Single substitutions in a minibinder directed at TsaE

The target was TsaE, a tRNA threonylcarbamoyladenosine biosynthesis protein from Alphaproteobacteria, taken as this sequence: MNISHVQLENENDTVRFAKIVGQLAQAGDFIALYGDLGAGKTTFARGLIQDLLGPPTEVPSPTFTLLQTYDAPNFQIYHFDLYRLKSPDEVWELGWEEIGVGVTLCEWPENAGEYLPAKRLEIHLEQDAAGRMAVLRAIGYEGAQNPWKERLIAIKHHFI

The starting design was a minibinder of 66 residues: SPEIARERKNYGGMYKDVGKYPGLTEEDKKELRAIIREMENAKNSAEIFAILKKFLAFYDRADARQ

The two are predicted to dock like this:
């Protein structure tokens, strides 16, 4: 299973979904967050980070700073927002070489161009007037070594 | 619009992955091609969302038969 999906009825569902994903995150994970402005990408990232670090943790949006980092108990979290990135090459000025070390949450990953990691989890946050959903895709994991196969099943089961 | 083009690009990989499932019937393949055509012709975000829900329902049925 490389694809999973969940229905998100409200913002609290996005936060709950993020907490479940964060509880299963492992060092080396790259999580690419797709969706239009207002789709819930920052809400997802904040929910995940606050759950792992504790509720009083401030998680400012990195839209202008492009990167914020957090020391979670078992790994660092790198929260990128590439919306304002001027060219893909600028990722290297942000410490992009560190993305294989901890857990990376990347908003607007399409702006990384060719530097987007070949192995990643994609989360597509989709919405319209009637509702919202998340579509999860594990990318670039071929053969028996897909670390997301069982985790995608677990995410769906825990969320329901 | 740019958002429509991006959504189409994002989901092409999903359709390719599902299209490789060894248990797809000829009816499944017809249904998948029809869904892909609908996405190619989508005009707005509401149509994209509805077509995506149709695809995910198809995926769940096809995956259950694997």
């Amino acid at each position: 299973m490389n694809i999973s999906h969940v229905q998100l009825e409200n913002e609290n569902d996005t936060v709950r979904f993020a907490k479940i994903v964060g509880q299963l995150a492992q060092a080396g994970d790259f999580i690419a967050l797709y969706g239009d402005l207002g789709a819930g990408k920052t809400t997802f990232a904040r929910g995940l980070i606050q759950d792992l670090l504790g509720p009083p943790t401030e998680v400012p949006s990195p839209t202008f700073t492009l990167l914020q980092t957090y020391d979670a108990p078992n790994f660092q979290i790198y929260h990128f927002d590439l919306y304002r990135l001027k060219s893909p090459d600028e990722v290297w000025e942000l410490g992009w070489e560190e993305i294989g070390v901890g857990v990376t949450l990347c908003e607007w990953p399409e702006n990384a161009g060719e530097y987007l990691p070949a192995k990643r989890l994609e989360i597509h946050l989709e919405q319209d007037a009637a509702g919202r959903m998340a579509v999860l895709r594990a990318i670039g994991y071929e053969g028996a070594q897909n670390p997301w196969k069982e985790r995608l099943i677990a995410i769906k089961h825990h969320f329901i | 619009s740019p958002e429509i083009a991006r959504e189409r690009k994002n989901y092409g990989g999903m359709y390719k992955d599902v299209g490789k499932y060894p248990g797809l019937t000829e009816e499944d393949k017809k249904e998948l091609r029809a869904i892909i055509r609908e996405m190619e012709n989508a005009k707005n975000s509401a149509e994209i969302f509805a077509i995506l829900k149709k695809f995910l329902a198809f995926y769940d049925r096809a995956d259950a038969r694997q």

The site lay mainly on the target's β-strands, taking in Ile3 and His5 near the N-terminus, much of the stretch from His124 to Arg137, and the loop residue Asp36. Helix 1 of the binder ran past target Asp36, His124, Glu126 and Arg137, while helix 3 lay across target Met133, Val135 and His5. Both helices reached target Ile3.

The structures and effects on binding described here were computed, so they are plausible estimates and not measurements. Each variant carried one substitution in the incumbent, the best design up to that point, and was compared with it.

1. E3I, near the start of helix 1, was predicted to leave binding about the same. The binder's glutamate had no stable contact with the target, and the isoleucine only grazed target Asp36. The position seemed too peripheral for a hydrophobic side chain to bury useful surface, and the starting design remained the incumbent.

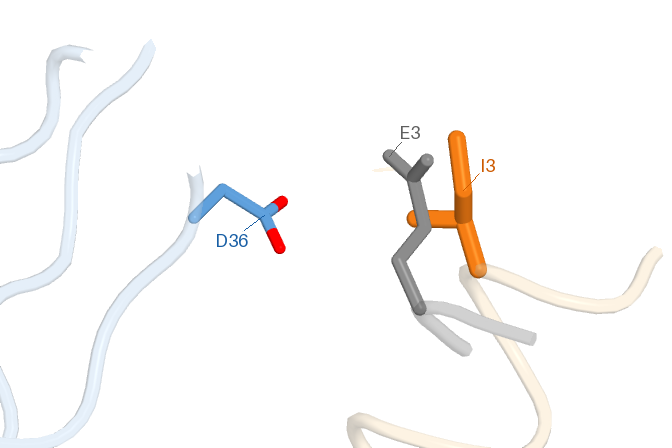
E3I beside target Asp36, with the old side chain in gray, the new one in orange and the target residue in blue. Each close-up shows one of several predicted models, with close polar atoms joined by dashes; some don't hold up in repeat predictions, and the text doesn't count them.

2. N10I, in helix 1, was predicted to improve binding. Asparagine and isoleucine both rested against target His124, but the nonpolar side chain was probably cheaper to withdraw from water. Elsewhere, binder Asp17 gained a hydrogen bond to target Asn2 and binder Phe55 met target Ile3, while binder Tyr11 lost its contact with His124. The variant became the incumbent.

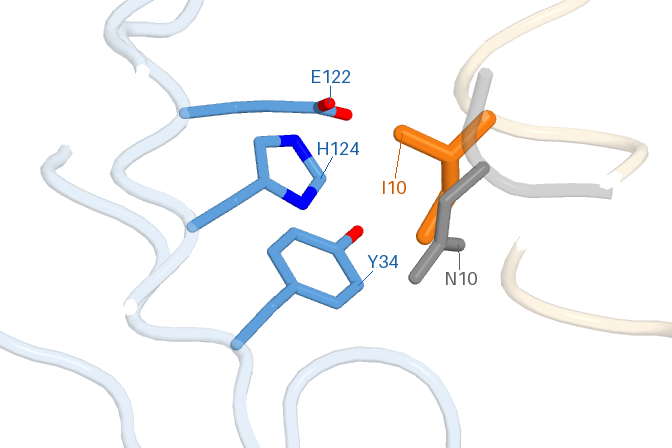
N10I with target Tyr34, Glu122 and His124.

3. The K53R variant, altered in helix 3, was expected to be a weaker binder. Arginine preserved the lysine's contact with target Met133 and added a salt bridge to target Asp128. However, packing was lost between binder Asp17 and target Asn2, and between binder Leu52 and target Glu126. These losses may have outweighed the new ion pair, and Lys53 was retained.

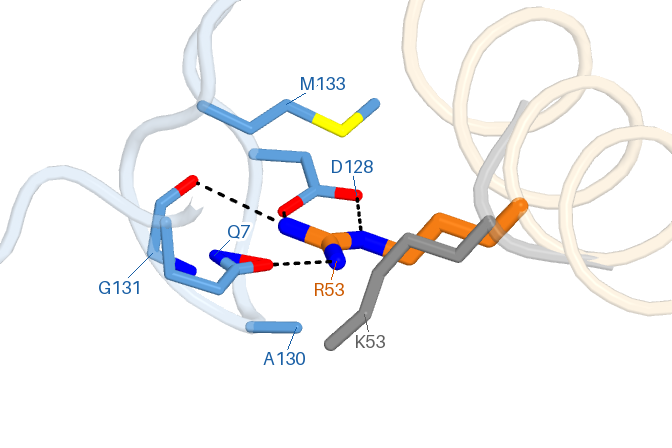
K53R among target Gln7, Asp128 and Met133.

4. With R6D in helix 1, the design was predicted to bind far worse. The binder's arginine had formed a salt bridge with target Asp36, whereas aspartate found no lasting partner. Reversing the charge presumably turned attraction into repulsion at this acidic part of the target. The substitution was discarded.

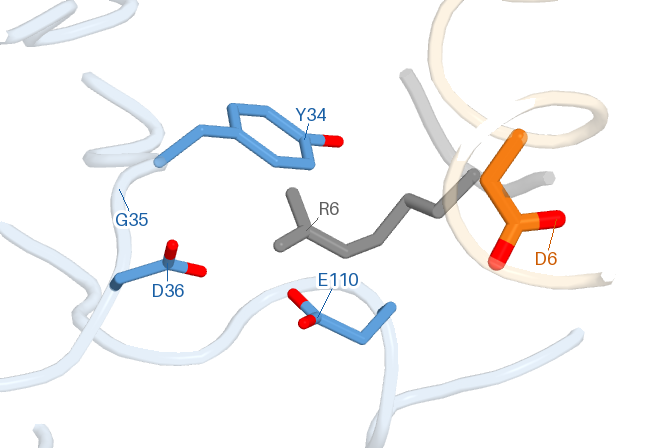
R6D near target Tyr34, Gly35, Asp36 and Glu110.

5. M14N, further along helix 1, was predicted to impair binding severely. Methionine had lain against target Ile3, Val135 and Arg137, and with asparagine the binder could no longer be placed reliably on the target. A short polar amide was probably unable to replace the long, flexible side chain that covered this largely nonpolar patch. Met14 stayed.

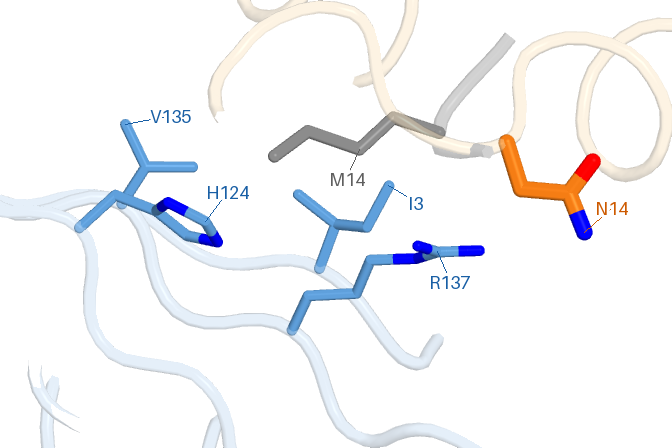
M14N, with the variant laid onto the earlier design's pose, beside target Ile3, His124, Val135 and Arg137.

6. Y21S, in a binder loop, was expected to give a stronger binder. Tyrosine had only brushed target Met1, whereas serine sat against it, perhaps because a smaller residue allowed a closer approach. Contacts along helix 1 changed too: binder Arg6 lost its salt bridge to target Asp36 and met target Trp108, binder Tyr11 replaced Ile10 against target His124, and the backbone of binder Gly13 lost its hydrogen bond to target Arg137. The gain may therefore not have been purely local. Y21S was carried forward with N10I.

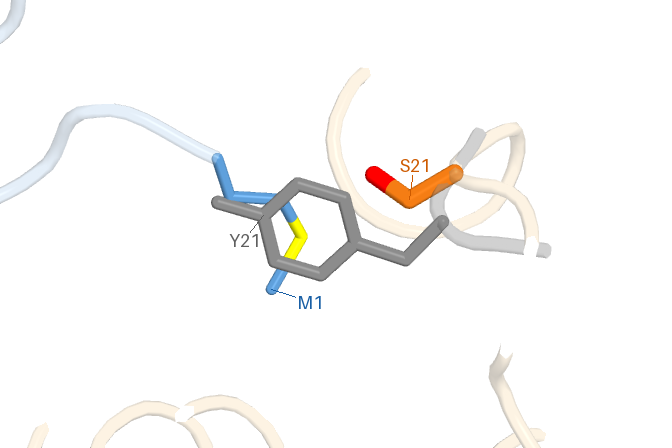
Y21S and target Met1, with the old binder laid onto the new pose.

7. The helix 1 variant R6N was predicted to bind worse. In the incumbent, Arg6 lay against target Trp108 and Glu110 and formed a salt bridge with the latter. Asparagine offered only a hydrogen bond to Glu110, which suggested that a short neutral donor could not stand in for arginine's charge and reach. The incumbent was kept.

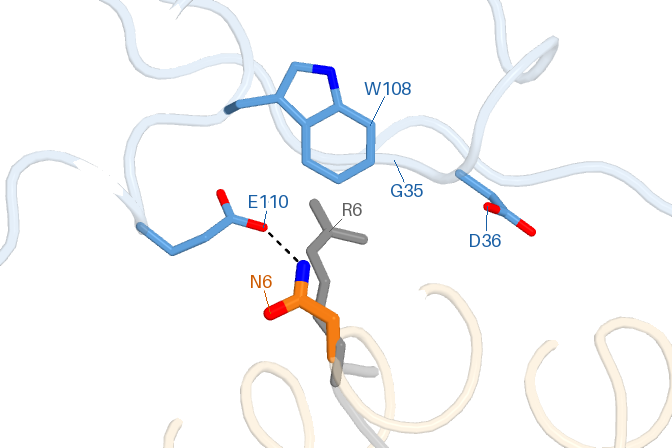
R6N with target Asp36, Trp108 and Glu110.

8. A much weaker binder was expected from Y59Q, in helix 3. Tyrosine had covered target Met1 and Ile3 and hydrogen-bonded to the backbone from Met1 to Ile3, but glutamine scarcely reached Ile3. The binder shifted, bringing its Glu7 into a salt bridge with target Arg137 while its Arg6 lost packing against target Trp108 and Glu110. The tyrosine apparently helped to hold the whole binder in position, and it was retained.

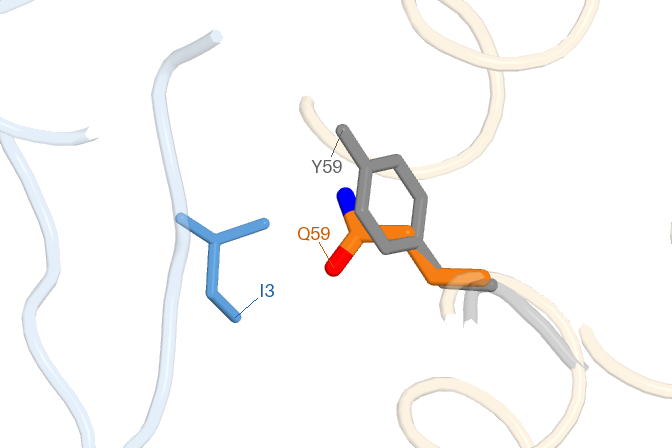
Y59Q and target Ile3, with the old binder laid onto the new pose.

9. L52P, also in helix 3, was predicted to impair binding greatly. Leucine had fitted against target Glu126, Met133 and Val135, whereas proline made only glancing contact with Met133. Besides removing hydrophobic surface, proline lacks a backbone amide hydrogen and may have distorted the helix. The variant was set aside.

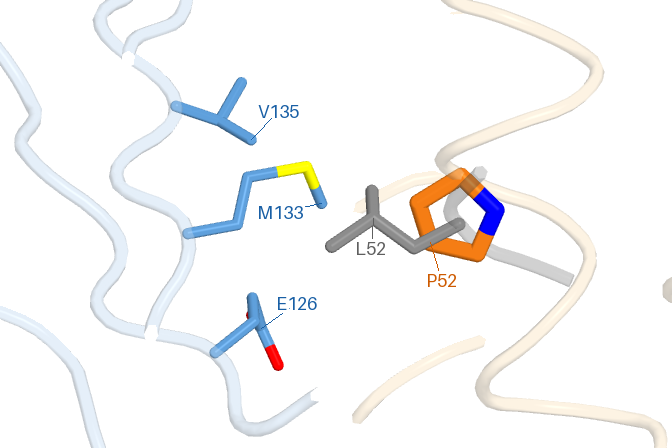
L52P facing target Glu126, Met133 and Val135.

10. Weaker binding was predicted for R6V in helix 1. Valine made no persistent contact with the target, so the packing against target Trp108 and the salt bridge to target Glu110 both disappeared. Together with the aspartate and asparagine variants, this pointed to a need for a long, positively charged side chain. The binder kept Arg6.

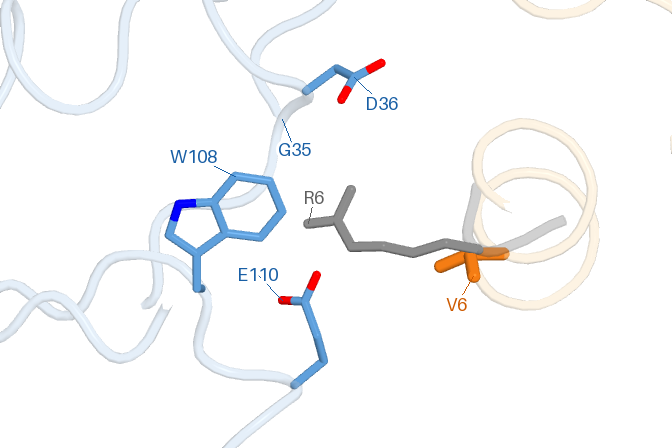
R6V beside target Asp36, Trp108 and Glu110.

11. The F49L variant, in helix 3, was predicted to bind about as well as the incumbent. Phenylalanine had spread over target Glu126, Gln127, Asp128 and Met133, of which leucine retained only Asp128. A new salt bridge from binder Lys53 to Asp128 may have compensated, or the ring may have contributed less than its footprint implied. The substitution was not adopted.

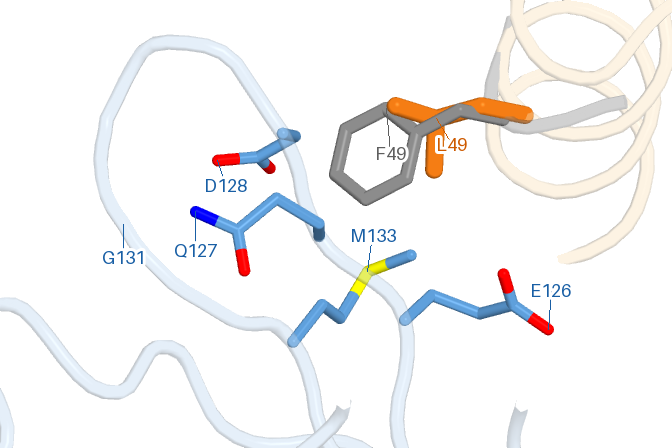
F49L with target Glu126, Gln127, Asp128 and Met133.

12. S21F, in the binder loop, was predicted to impair binding. Serine's contact with target Met1 was lost, phenylalanine established none of its own, and binder Arg6 came away from target Trp108. Since both aromatic residues fared worse than serine, a small side chain appeared to suit this loop better. Ser21 remained.

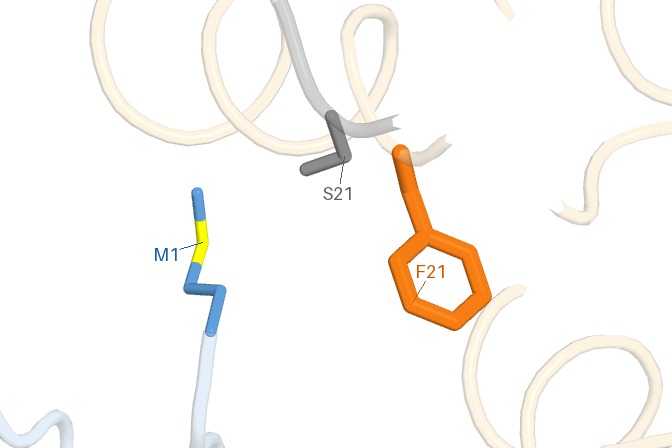
S21F near target Met1.

13. With K53F in helix 3, the design was expected to be a weaker binder. Phenylalanine kept the contact with target Met133 and also reached target Gln7, and binder Arg6 regained its salt bridge to target Asp36. Target Met1, however, lost its contact with binder Val18 and its backbone hydrogen bond with binder Tyr59. These mixed changes did not clearly explain the result, and the incumbent stood.

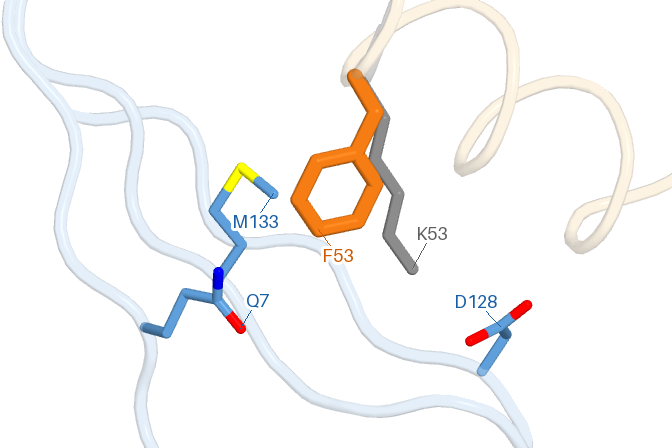
K53F among target Gln7, Asp128 and Met133.

14. The E7R variant, in helix 1, was predicted to bind better. The binder's glutamate had sat close to target Asp36 and Glu126, which share its negative charge, and arginine formed salt bridges with both. Exchanging repulsion for attraction was the likely source of the gain. Target Met1 lost the same contacts as in K53F, so their loss did not in itself rule out an improvement. E7R joined N10I and Y21S in the incumbent.

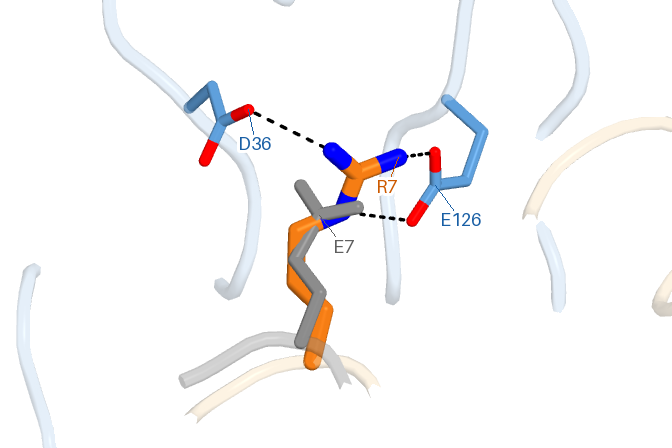
E7R with target Asp36 and Glu126.

15. No appreciable change in binding was predicted for K53M in helix 3. Lysine by now only skimmed target Met133, whereas methionine settled against it, and binder Phe49 gained contact with target Ala130 and Gly131. As with arginine and phenylalanine at this position, added contact brought no predicted benefit. Lys53 was left in place.

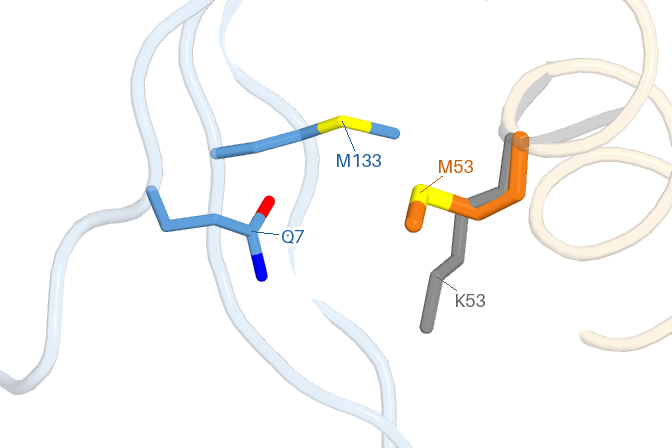
K53M beside target Gln7 and Met133.

16. L52Y, in helix 3, was expected to produce a far weaker binder. Leucine had nestled against target Glu126, Met133 and Val135, but no dependable arrangement of the complex emerged with tyrosine. The larger ring and its hydroxyl probably could not be accommodated in a space that suited leucine, although no contacts were available to confirm this. The variant was dropped.

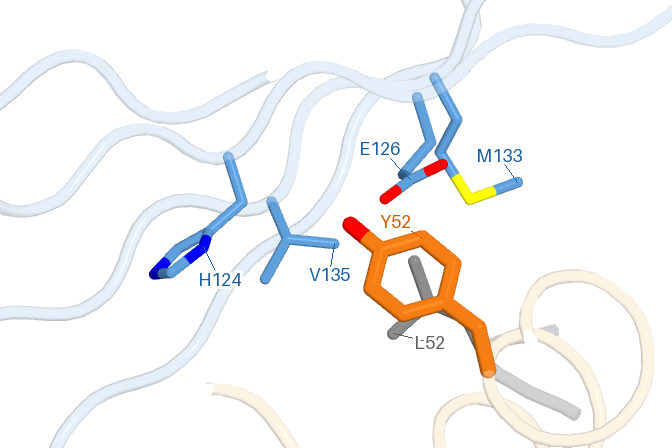
L52Y with target His124, Glu126, Met133 and Val135.

17. The helix 3 variant Y59R was predicted to bind much worse. The incumbent's tyrosine lay on target Ile3 and hydrogen-bonded to target Asn2, including its backbone, whereas arginine retained only a marginal contact with Ile3. Glutamine and arginine can both donate hydrogen bonds, so their shared outcome suggested that the rigid ring mattered, both for packing and for positioning the hydroxyl. Tyr59 was kept.

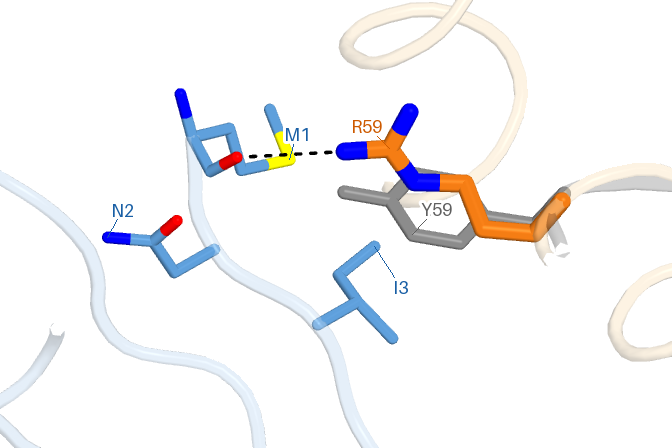
Y59R near target Met1, Asn2 and Ile3.

18. Y15M, in helix 1, was predicted to improve binding. Neither tyrosine nor methionine made sustained contact with the target, so direct contacts did not explain the gain. Binder Met14 did gain packing against target Val135, as did binder Phe49 against target Gly131 and Arg132, possibly through a small adjustment of the binder's helices. The variant became the incumbent.

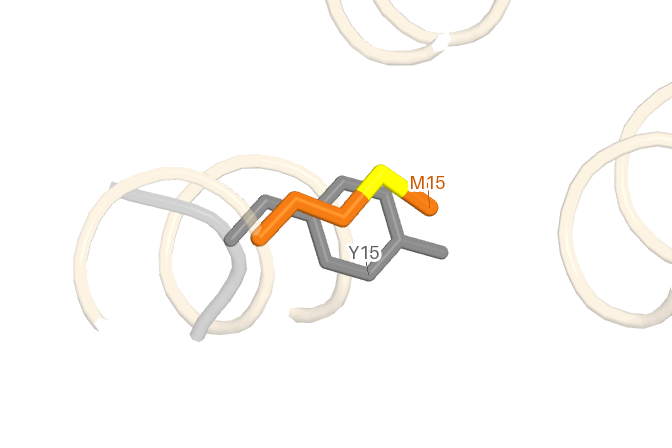
Y15M, with no target residue close enough to be drawn.

The best design overall combined E7R, N10I, Y15M and Y21S. Its interface was modelled with confidence, and it was predicted to bind far better than the starting design.

Its sequence was: SPEIARRRKIYGGMMKDVGKSPGLTEEDKKELRAIIREMENAKNSAEIFAILKKFLAFYDRADARQ

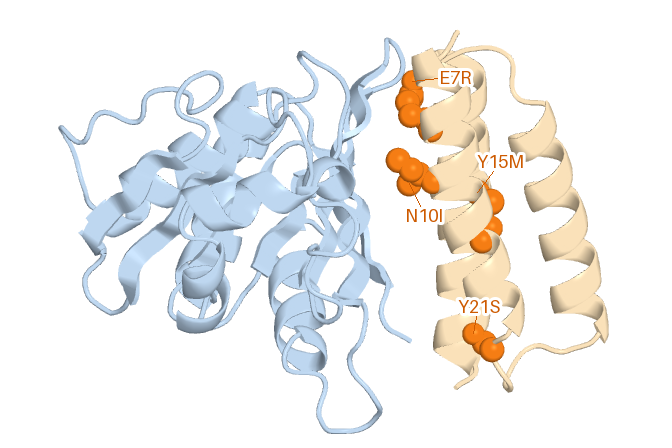
The whole final complex, with the target in pale blue, the binder in pale orange and the side chains that differ from the start as orange spheres.

Taken together, the predictions favored a binder that covered the target's Ile3, Met133 and Val135 with closely fitting hydrophobic side chains. Three binder positions appeared to carry this part of the interface: a long nonpolar methionine at 14, an aliphatic leucine at 52, and a tyrosine at 59 that also hydrogen-bonded to the target's N-terminal backbone. Every replacement tried at these positions was predicted to impair binding greatly. Binder Tyr11, Asp17, Leu56 and Asp60 also contacted the target, but their importance was not tested.

The predictions also favored long, positively charged side chains opposite the target's acidic residues, with binder Arg6 pairing with target Glu110 and binder Arg7 with target Asp36 and Glu126. Elsewhere in the binder, they preferred isoleucine to asparagine at 10, which finally lay against target Tyr34, a small serine at 21, and methionine to tyrosine at 15, outside the contact surface. Position 3 tolerated isoleucine, 49 leucine and 53 methionine, all without gain.

The predictions argued against acidic residues at binder positions 6 and 7, short neutral ones at 6, a short polar one at 14, aromatic rings at 21, proline or tyrosine at 52, and flexible polar side chains at 59. They also disfavored arginine and phenylalanine at 53, where extra contacts with the target came with weaker predicted binding.